Mutating a nanobody against a Devosia DUF2190 family protein

The target was a DUF2190 family protein from Devosia, possibly just one domain of it.

Target sequence: MKNFLSSGATITLTSAGAKASGTPYVAGDLVGIAGHSALTNEPVVLHLIGEFELPKKTAEAWAIGATLYWDPATSVCTTTAGELKKIGNASVAALAADTAGIVRLSN

Starting nanobody: QVQLVESGGGLVQAGGSLRLSCAASGFIEDIISEAWYRQAPGKEREWVAAINRLGDVIKYADSVKGRFTISRDNAKNTVYLQMNSLKPEDTAVYYCYVLERGLYWGQGTQVTVSA

Folding the sequences together gives this model.
Amino acid sequence: MKNFLSSGATITLTSAGAKASGTPYVAGDLVGIAGHSALTNEPVVLHLIGEFELPKKTAEAWAIGATLYWDPATSVCTTTAGELKKIGNASVAALAADTAGIVRLSN
Amino acid sequence: QVQLVESGGGLVQAGGSLRLSCAASGFIEDIISEAWYRQAPGKEREWVAAINRLGDVIKYADSVKGRFTISRDNAKNTVYLQMNSLKPEDTAVYYCYVLERGLYWGQGTQVTVSA
Repeated sequence: MKNFLSSGATITLTSAGAKASGTPYVAGDLVGIAGHSALTNEPVVLHLIGEFELPKKTAEAWAIGATLYWDPATSVCTTTAGELKKIGNASVAALAADTAGIVRLSN
Repeated sequence: QVQLVESGGGLVQAGGSLRLSCAASGFIEDIISEAWYRQAPGKEREWVAAINRLGDVIKYADSVKGRFTISRDNAKNTVYLQMNSLKPEDTAVYYCYVLERGLYWGQGTQVTVSA
């Protein structure tokens, strides 16, 4: 294919602020996971594919396949859309009291 | 598969203490979170305490906050529940739970608190 550039599994952008490794980063309608820490104006590699252990909103149970949204204000994944950006889907069920769950990235 | 074995239950007077243990074995490398639940006769199973993989996020039910402490020993793959200031209302079967690539439960250990 003459127009193939990459798998799209990662992108690199200039970080708008300090970012810790392994945390979600919202870039427009994309939500990726920072592959390393970065300071303001440094490059950050975002993972856009894969399964990640991420914080779960307390008192929410997740069924397999549940659509998940990233809440940057509370730093958890939630099933409540509101105005939040989709981060992916639950690839494993979780009980309401679980503090984390497994998220398959899907934008 | 994860296998869970609880121990440490028993009979204790009100105001006393017990320490529950939950040893995990099998395919344990991907355990995400662990918790204790309890079920009193005629009641629904209720959550008691939870701890994440790193041990840095710990949550308690309001009814046990300040009296119970969850902890883990990663070297032994064991989670503990230290139960202090026990009340008759704490009488229940206590279940160990893990989240991994599925939901796993122990068989339960009886805790009975006499007045």

The site combined strand residues Glu51, Glu53 and Ala100 to Ile102 with loop residues Thr58, Ala59 and Val92 to Thr99, mixing acidic and nonpolar side chains. Numbering is sequential along each chain, not an antibody scheme. All structures and binding outcomes here were computed, not measured. Mutations were made in the nanobody and compared with the template, meaning the best design so far.

Round 1 tried p.Ile32Lys + p.Ala50Thr. In CDR1, Ile32 had packed against target Glu53, Ala100 and Ile102, while Ala50 in CDR2 had grazed target Ala97 and Thr99. The pair was predicted to underperform the template and gave no reliable pose. A charge on a partly nonpolar patch may have hurt, but neither mutation was isolated.

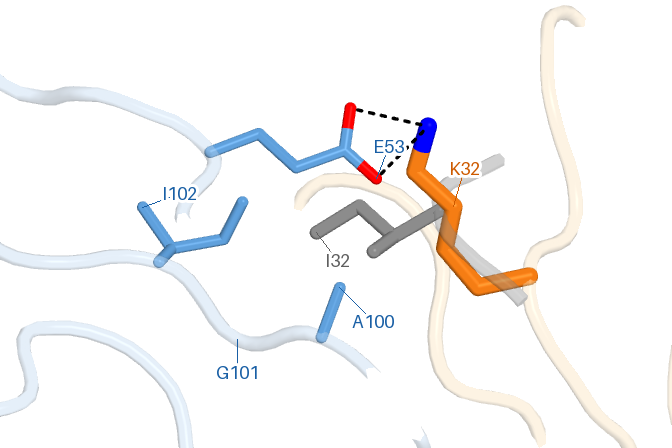
The p.Ile32Lys mutation by target Glu53, Ala100 and Ile102, with the old side chain gray, the new one orange and target residues blue. Here and below, any dashes link polar atoms that lie close in one sampled model; the text goes by what most predictions agree on, which may be fewer bonds.

Round 2, p.Arg53Leu, replaced a CDR2 arginine that formed a salt bridge with the target's Glu53. The prediction was a probable impairment. The complex could not be modelled confidently, but losing the charge pair was a plausible cause.

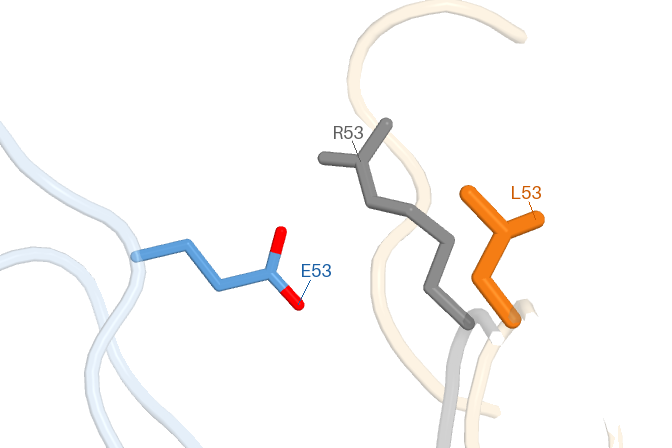
The p.Arg53Leu variant laid onto the template's pose, near target Glu53.

Round 3, p.Leu103Val, changed a CDR3 residue resting on target Leu95. Predicted binding deteriorated, and the pose became uncertain. Valine, shorter and branched near the backbone, perhaps could not reach Leu95.

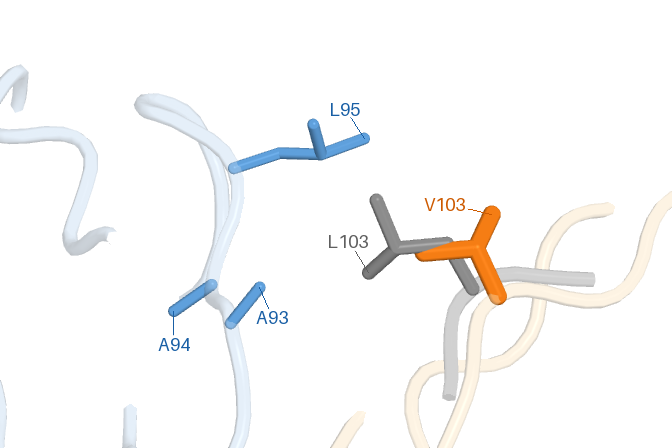
The p.Leu103Val mutation beside target Ala93, Ala94 and Leu95.

Round 4 combined p.Leu99Tyr + p.Leu103Glu in CDR3, where the leucines had contacted target Asp98 and Leu95, respectively. The mutations compromised predicted affinity and left no dependable pose. Either a poorly accommodated hydroxyl or a negative charge approaching an acidic site could have been responsible.

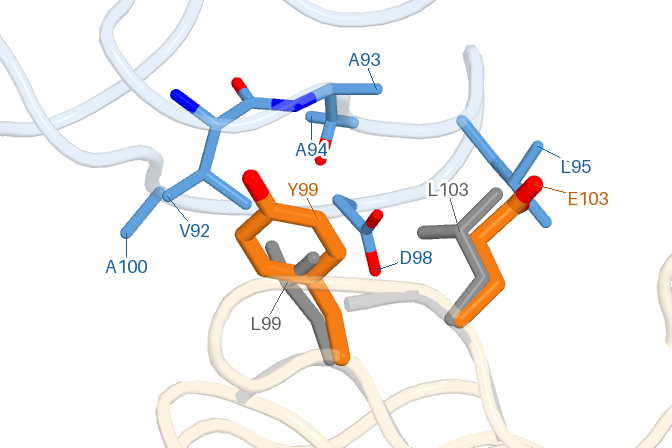
The p.Leu99Tyr + p.Leu103Glu variant laid onto the template's pose, with target Val92, Leu95 and Asp98.

Round 5, p.Ala50Phe, put a ring where alanine had lightly touched target Ala97 and Thr99. It underperformed the template in the prediction, with no convincing placement. The space was probably too tight for it.

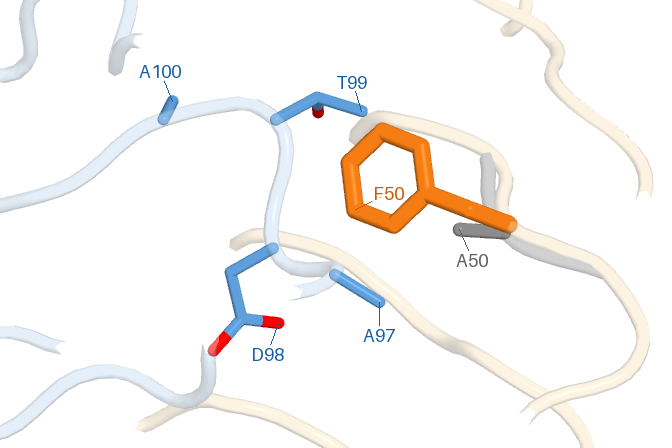
The p.Ala50Phe variant laid onto the template's pose, beside target Ala97 to Ala100.

Round 6 was p.Ser33Asp + p.Arg53Ala. Ser33 in CDR1 had hydrogen-bonded to target Asp98, and Arg53 had paired with target Glu53. The computed verdict was a probable impairment, without a trustworthy pose. Both mutations made the nanobody more negative opposite acidic residues, so either may have contributed.

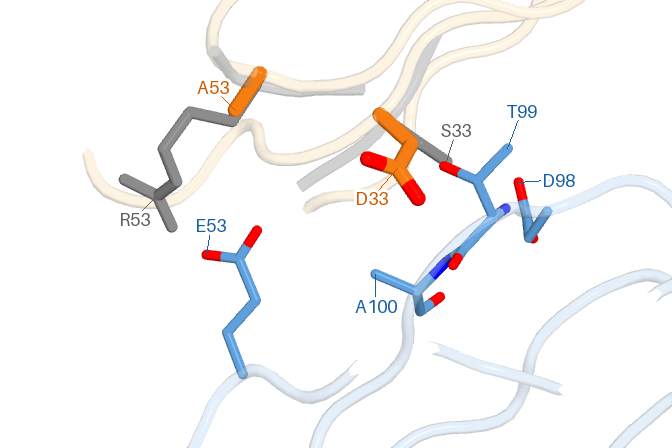
The p.Ser33Asp + p.Arg53Ala variant laid onto the template's pose, with target Glu53 and Asp98.

Round 7, p.Ser33Asp + p.Arg101Tyr, changed the same partner of target Asp98, plus a CDR3 arginine salt-bridged to target Glu51. Modelled binding deteriorated, and no clear pose emerged. Repulsion from Asp98 and loss of the bridge were both plausible explanations.

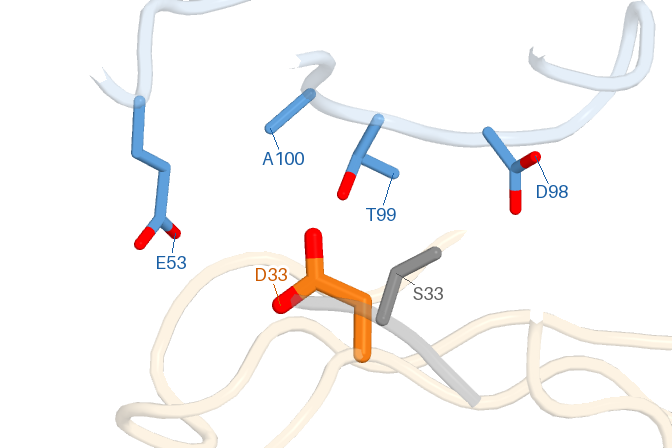
The p.Ser33Asp mutation laid onto the template's pose, near target Asp98, Thr99 and Ala100.

Round 8, p.Leu99Ala, trimmed the side chain lying against target Asp98. The mutation compromised computed affinity, leaving the binding mode unresolved. A methyl group likely filled too little of the space.

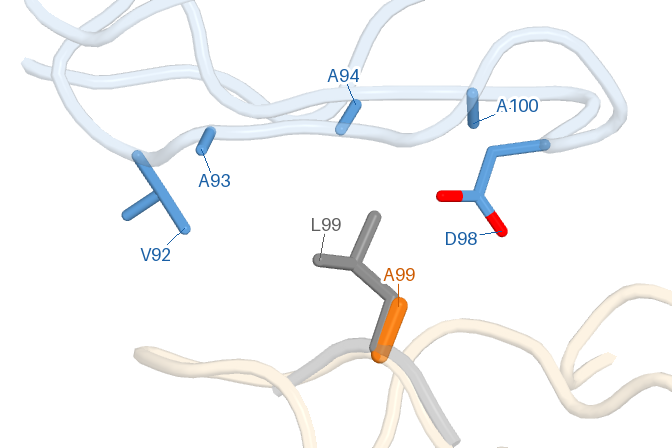
The p.Leu99Ala variant laid onto the template's pose, with target Val92, Ala94 and Asp98.

Round 9, p.Gly102Glu, altered a CDR3 glycine that only brushed target Val92. It was expected to underperform the template and could not be placed reliably. So slight a contact explained little, though the loop may have needed glycine's flexibility.

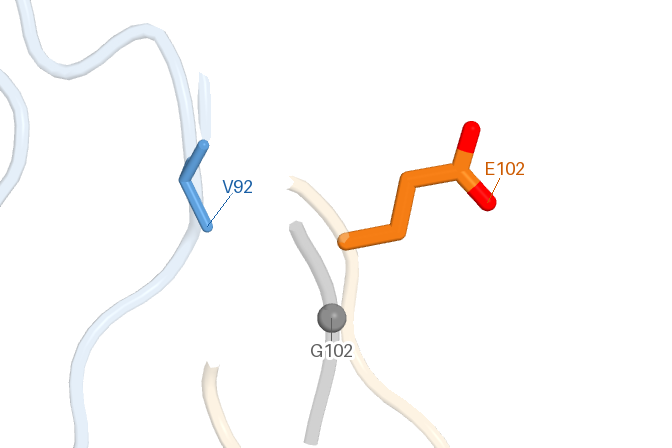
The p.Gly102Glu mutation next to target Val92.

Round 10, p.Ile32Tyr, returned to the residue packed against target Glu53, Ala100 and Ile102. The models indicated a probable impairment and offered no firm pose. The ring may have been the wrong shape for that patch.

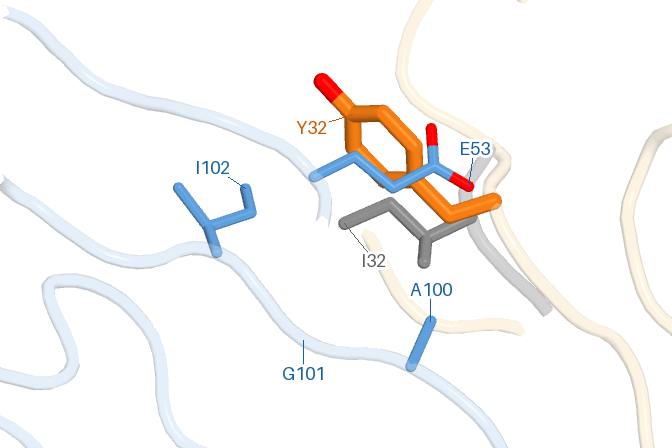
The p.Ile32Tyr variant laid onto the template's pose, by target Glu53, Ala100 and Ile102.

Round 11, p.Arg101His, changed only the partner of target Glu51. Predicted binding deteriorated, with the pose in doubt. Histidine is shorter and mostly neutral, so, like tyrosine, it presumably could not maintain the salt bridge.

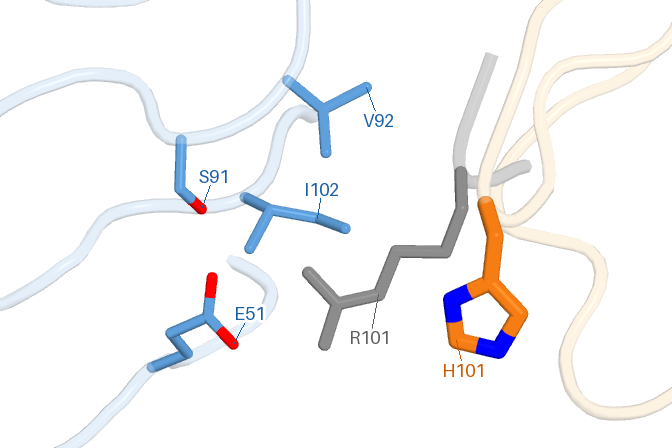
The p.Arg101His variant laid onto the template's pose, with target Glu51, Val92 and Ile102.

Round 12, p.Ala50Tyr, revisited the light contact with target Ala97 and Thr99. It compromised modelled affinity and produced no credible complex. As with phenylalanine, crowding seemed likely.

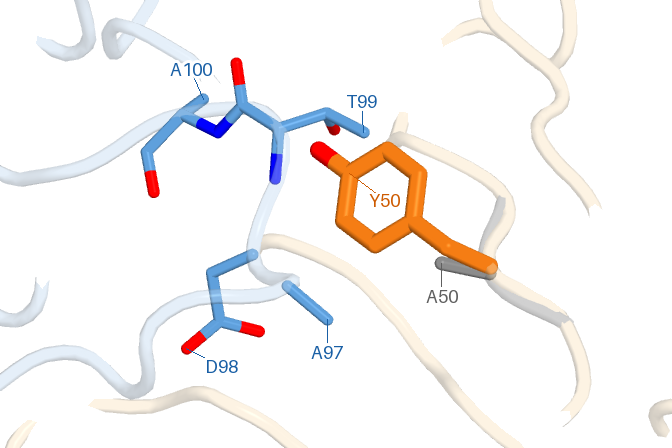
The p.Ala50Tyr variant laid onto the template's pose, beside target Ala97 to Ala100.

Round 13, p.Ser33Arg, replaced the hydroxyl bonded to target Asp98 with a positive group. It was predicted to underperform the template, and its placement was uncertain. Although the charge complemented Asp98, the side chain was probably too long.

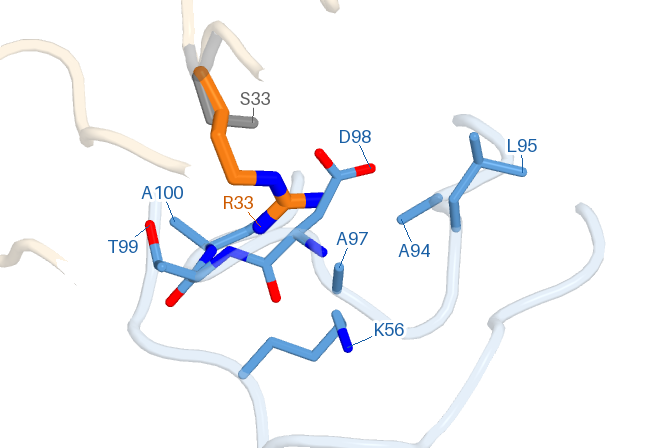
The p.Ser33Arg variant laid onto the template's pose, near target Lys56, Asp98 and Thr99.

Round 14, p.Leu99Phe, enlarged the residue packed on target Asp98. The prediction was a probable improvement, and this became the template. Phe99 kept that contact and added target Val92 and Ala94. Elsewhere, nanobody Ser33 and Asn52 gained packing on target Thr99, as did framework Tyr37 on target Ala97. The ring apparently filled the space better than leucine or alanine. Tyrosine's result in round 4 could have reflected its hydroxyl or the accompanying glutamate.

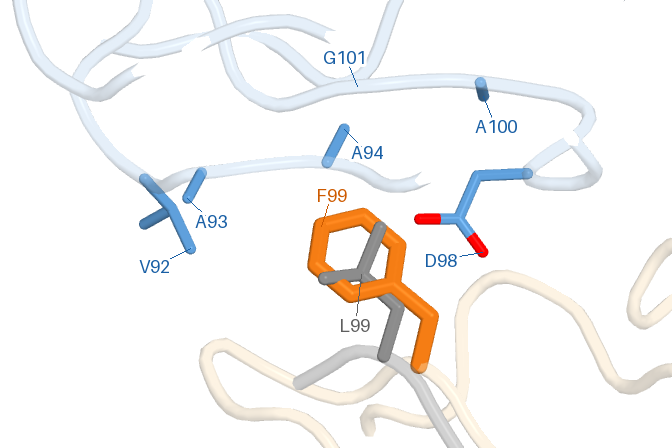
The p.Leu99Phe mutation with target Val92, Ala94 and Asp98.

Round 15 added p.Ile32Leu to that template, swapping the isoleucine on target Glu53, Ala100 and Ile102 for its isomer. Predicted binding deteriorated sharply, and no reliable pose remained. Since size and hydrophobicity hardly changed, the patch seemed to need isoleucine's particular branching.

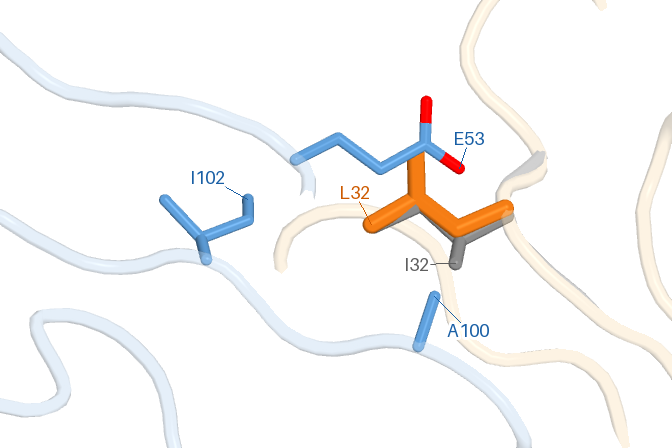
The p.Ile32Leu mutation by target Glu53, Ala100 and Ile102.

Round 16 was p.Ser33Thr. In the template, the serine had hydrogen-bonded to target Asp98 and the Thr99 backbone, and packed on Thr99. The mutation boosted predicted affinity and was carried forward. Thr33 packed on Asp98 instead of bonding to it, kept the backbone bond and added one to the Thr99 side chain. Nanobody Lys59 lost its packing on target Thr58, and Phe99 its contact with target Ala94. Unlike aspartate or arginine, threonine stayed small and neutral, and its methyl likely tightened the fit.

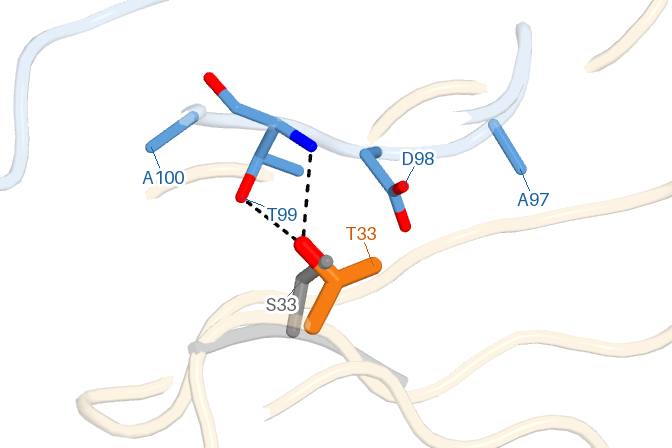
The p.Ser33Thr mutation beside target Ala97, Asp98 and Thr99.

Round 17 tried p.Asp30His + p.Leu103Gln. Asp30 in CDR1 had no steady target contact, while Leu103 lay on target Leu95. The pair was predicted to outperform the template and was kept. His30 hydrogen-bonded to target Glu53, while Gln103 still packed on Leu95 and bonded to the backbone of target Ala93. Removing an acid near Glu53 may have helped, and glutamine offered the reach valine lacked without glutamate's charge. Neither was tested alone, so the credit could not be divided.

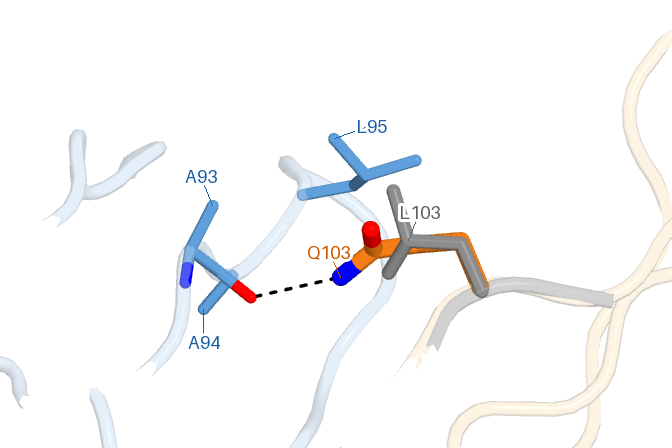
The p.Leu103Gln mutation beside target Ala93, Ala94 and Leu95.

The best design overall was therefore p.Asp30His + p.Ser33Thr + p.Leu99Phe + p.Leu103Gln. It was predicted to bind far better than the start, with a moderately confident interface.

Final nanobody: QVQLVESGGGLVQAGGSLRLSCAASGFIEHIITEAWYRQAPGKEREWVAAINRLGDVIKYADSVKGRFTISRDNAKNTVYLQMNSLKPEDTAVYYCYVFERGQYWGQGTQVTVSA

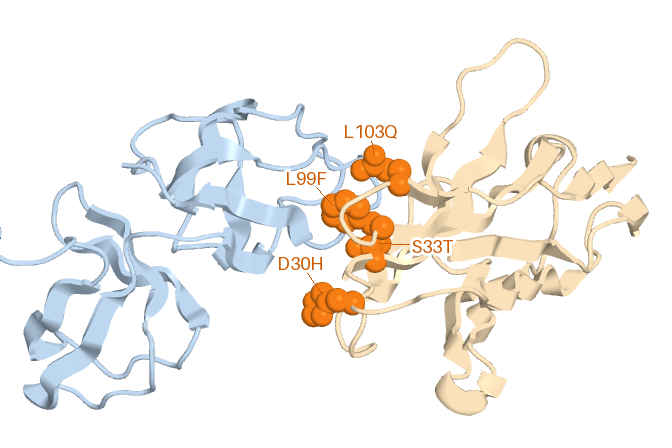
The whole final complex, with the target pale blue, the nanobody pale orange and the mutated side chains as orange spheres.

The predictions favored a close fit along the target's loop from Val92 to Thr99. That meant a nonpolar ring at nanobody position 99, a small hydroxyl-bearing residue at 33, alanine at 50 and a side chain long enough to reach target Leu95 at 103. Nanobody Tyr97 and Trp105 also covered Leu95, and Tyr37 and Trp47 met target Ala97, though none of these was varied.

On the strands, the models favored isoleucine at nanobody position 32 and arginine at 101 opposite target Glu51. Target Glu53 took a hydrogen bond from His30 in the end. Nanobody Arg53 was worth keeping in the starting design, although its salt bridge was not among the final contacts. The predictions argued against bulk at 33 or 50, shortening 99 or 103, and even a conservative swap at 32. Every variant that introduced an acid also fared worse, though only p.Gly102Glu tested that alone.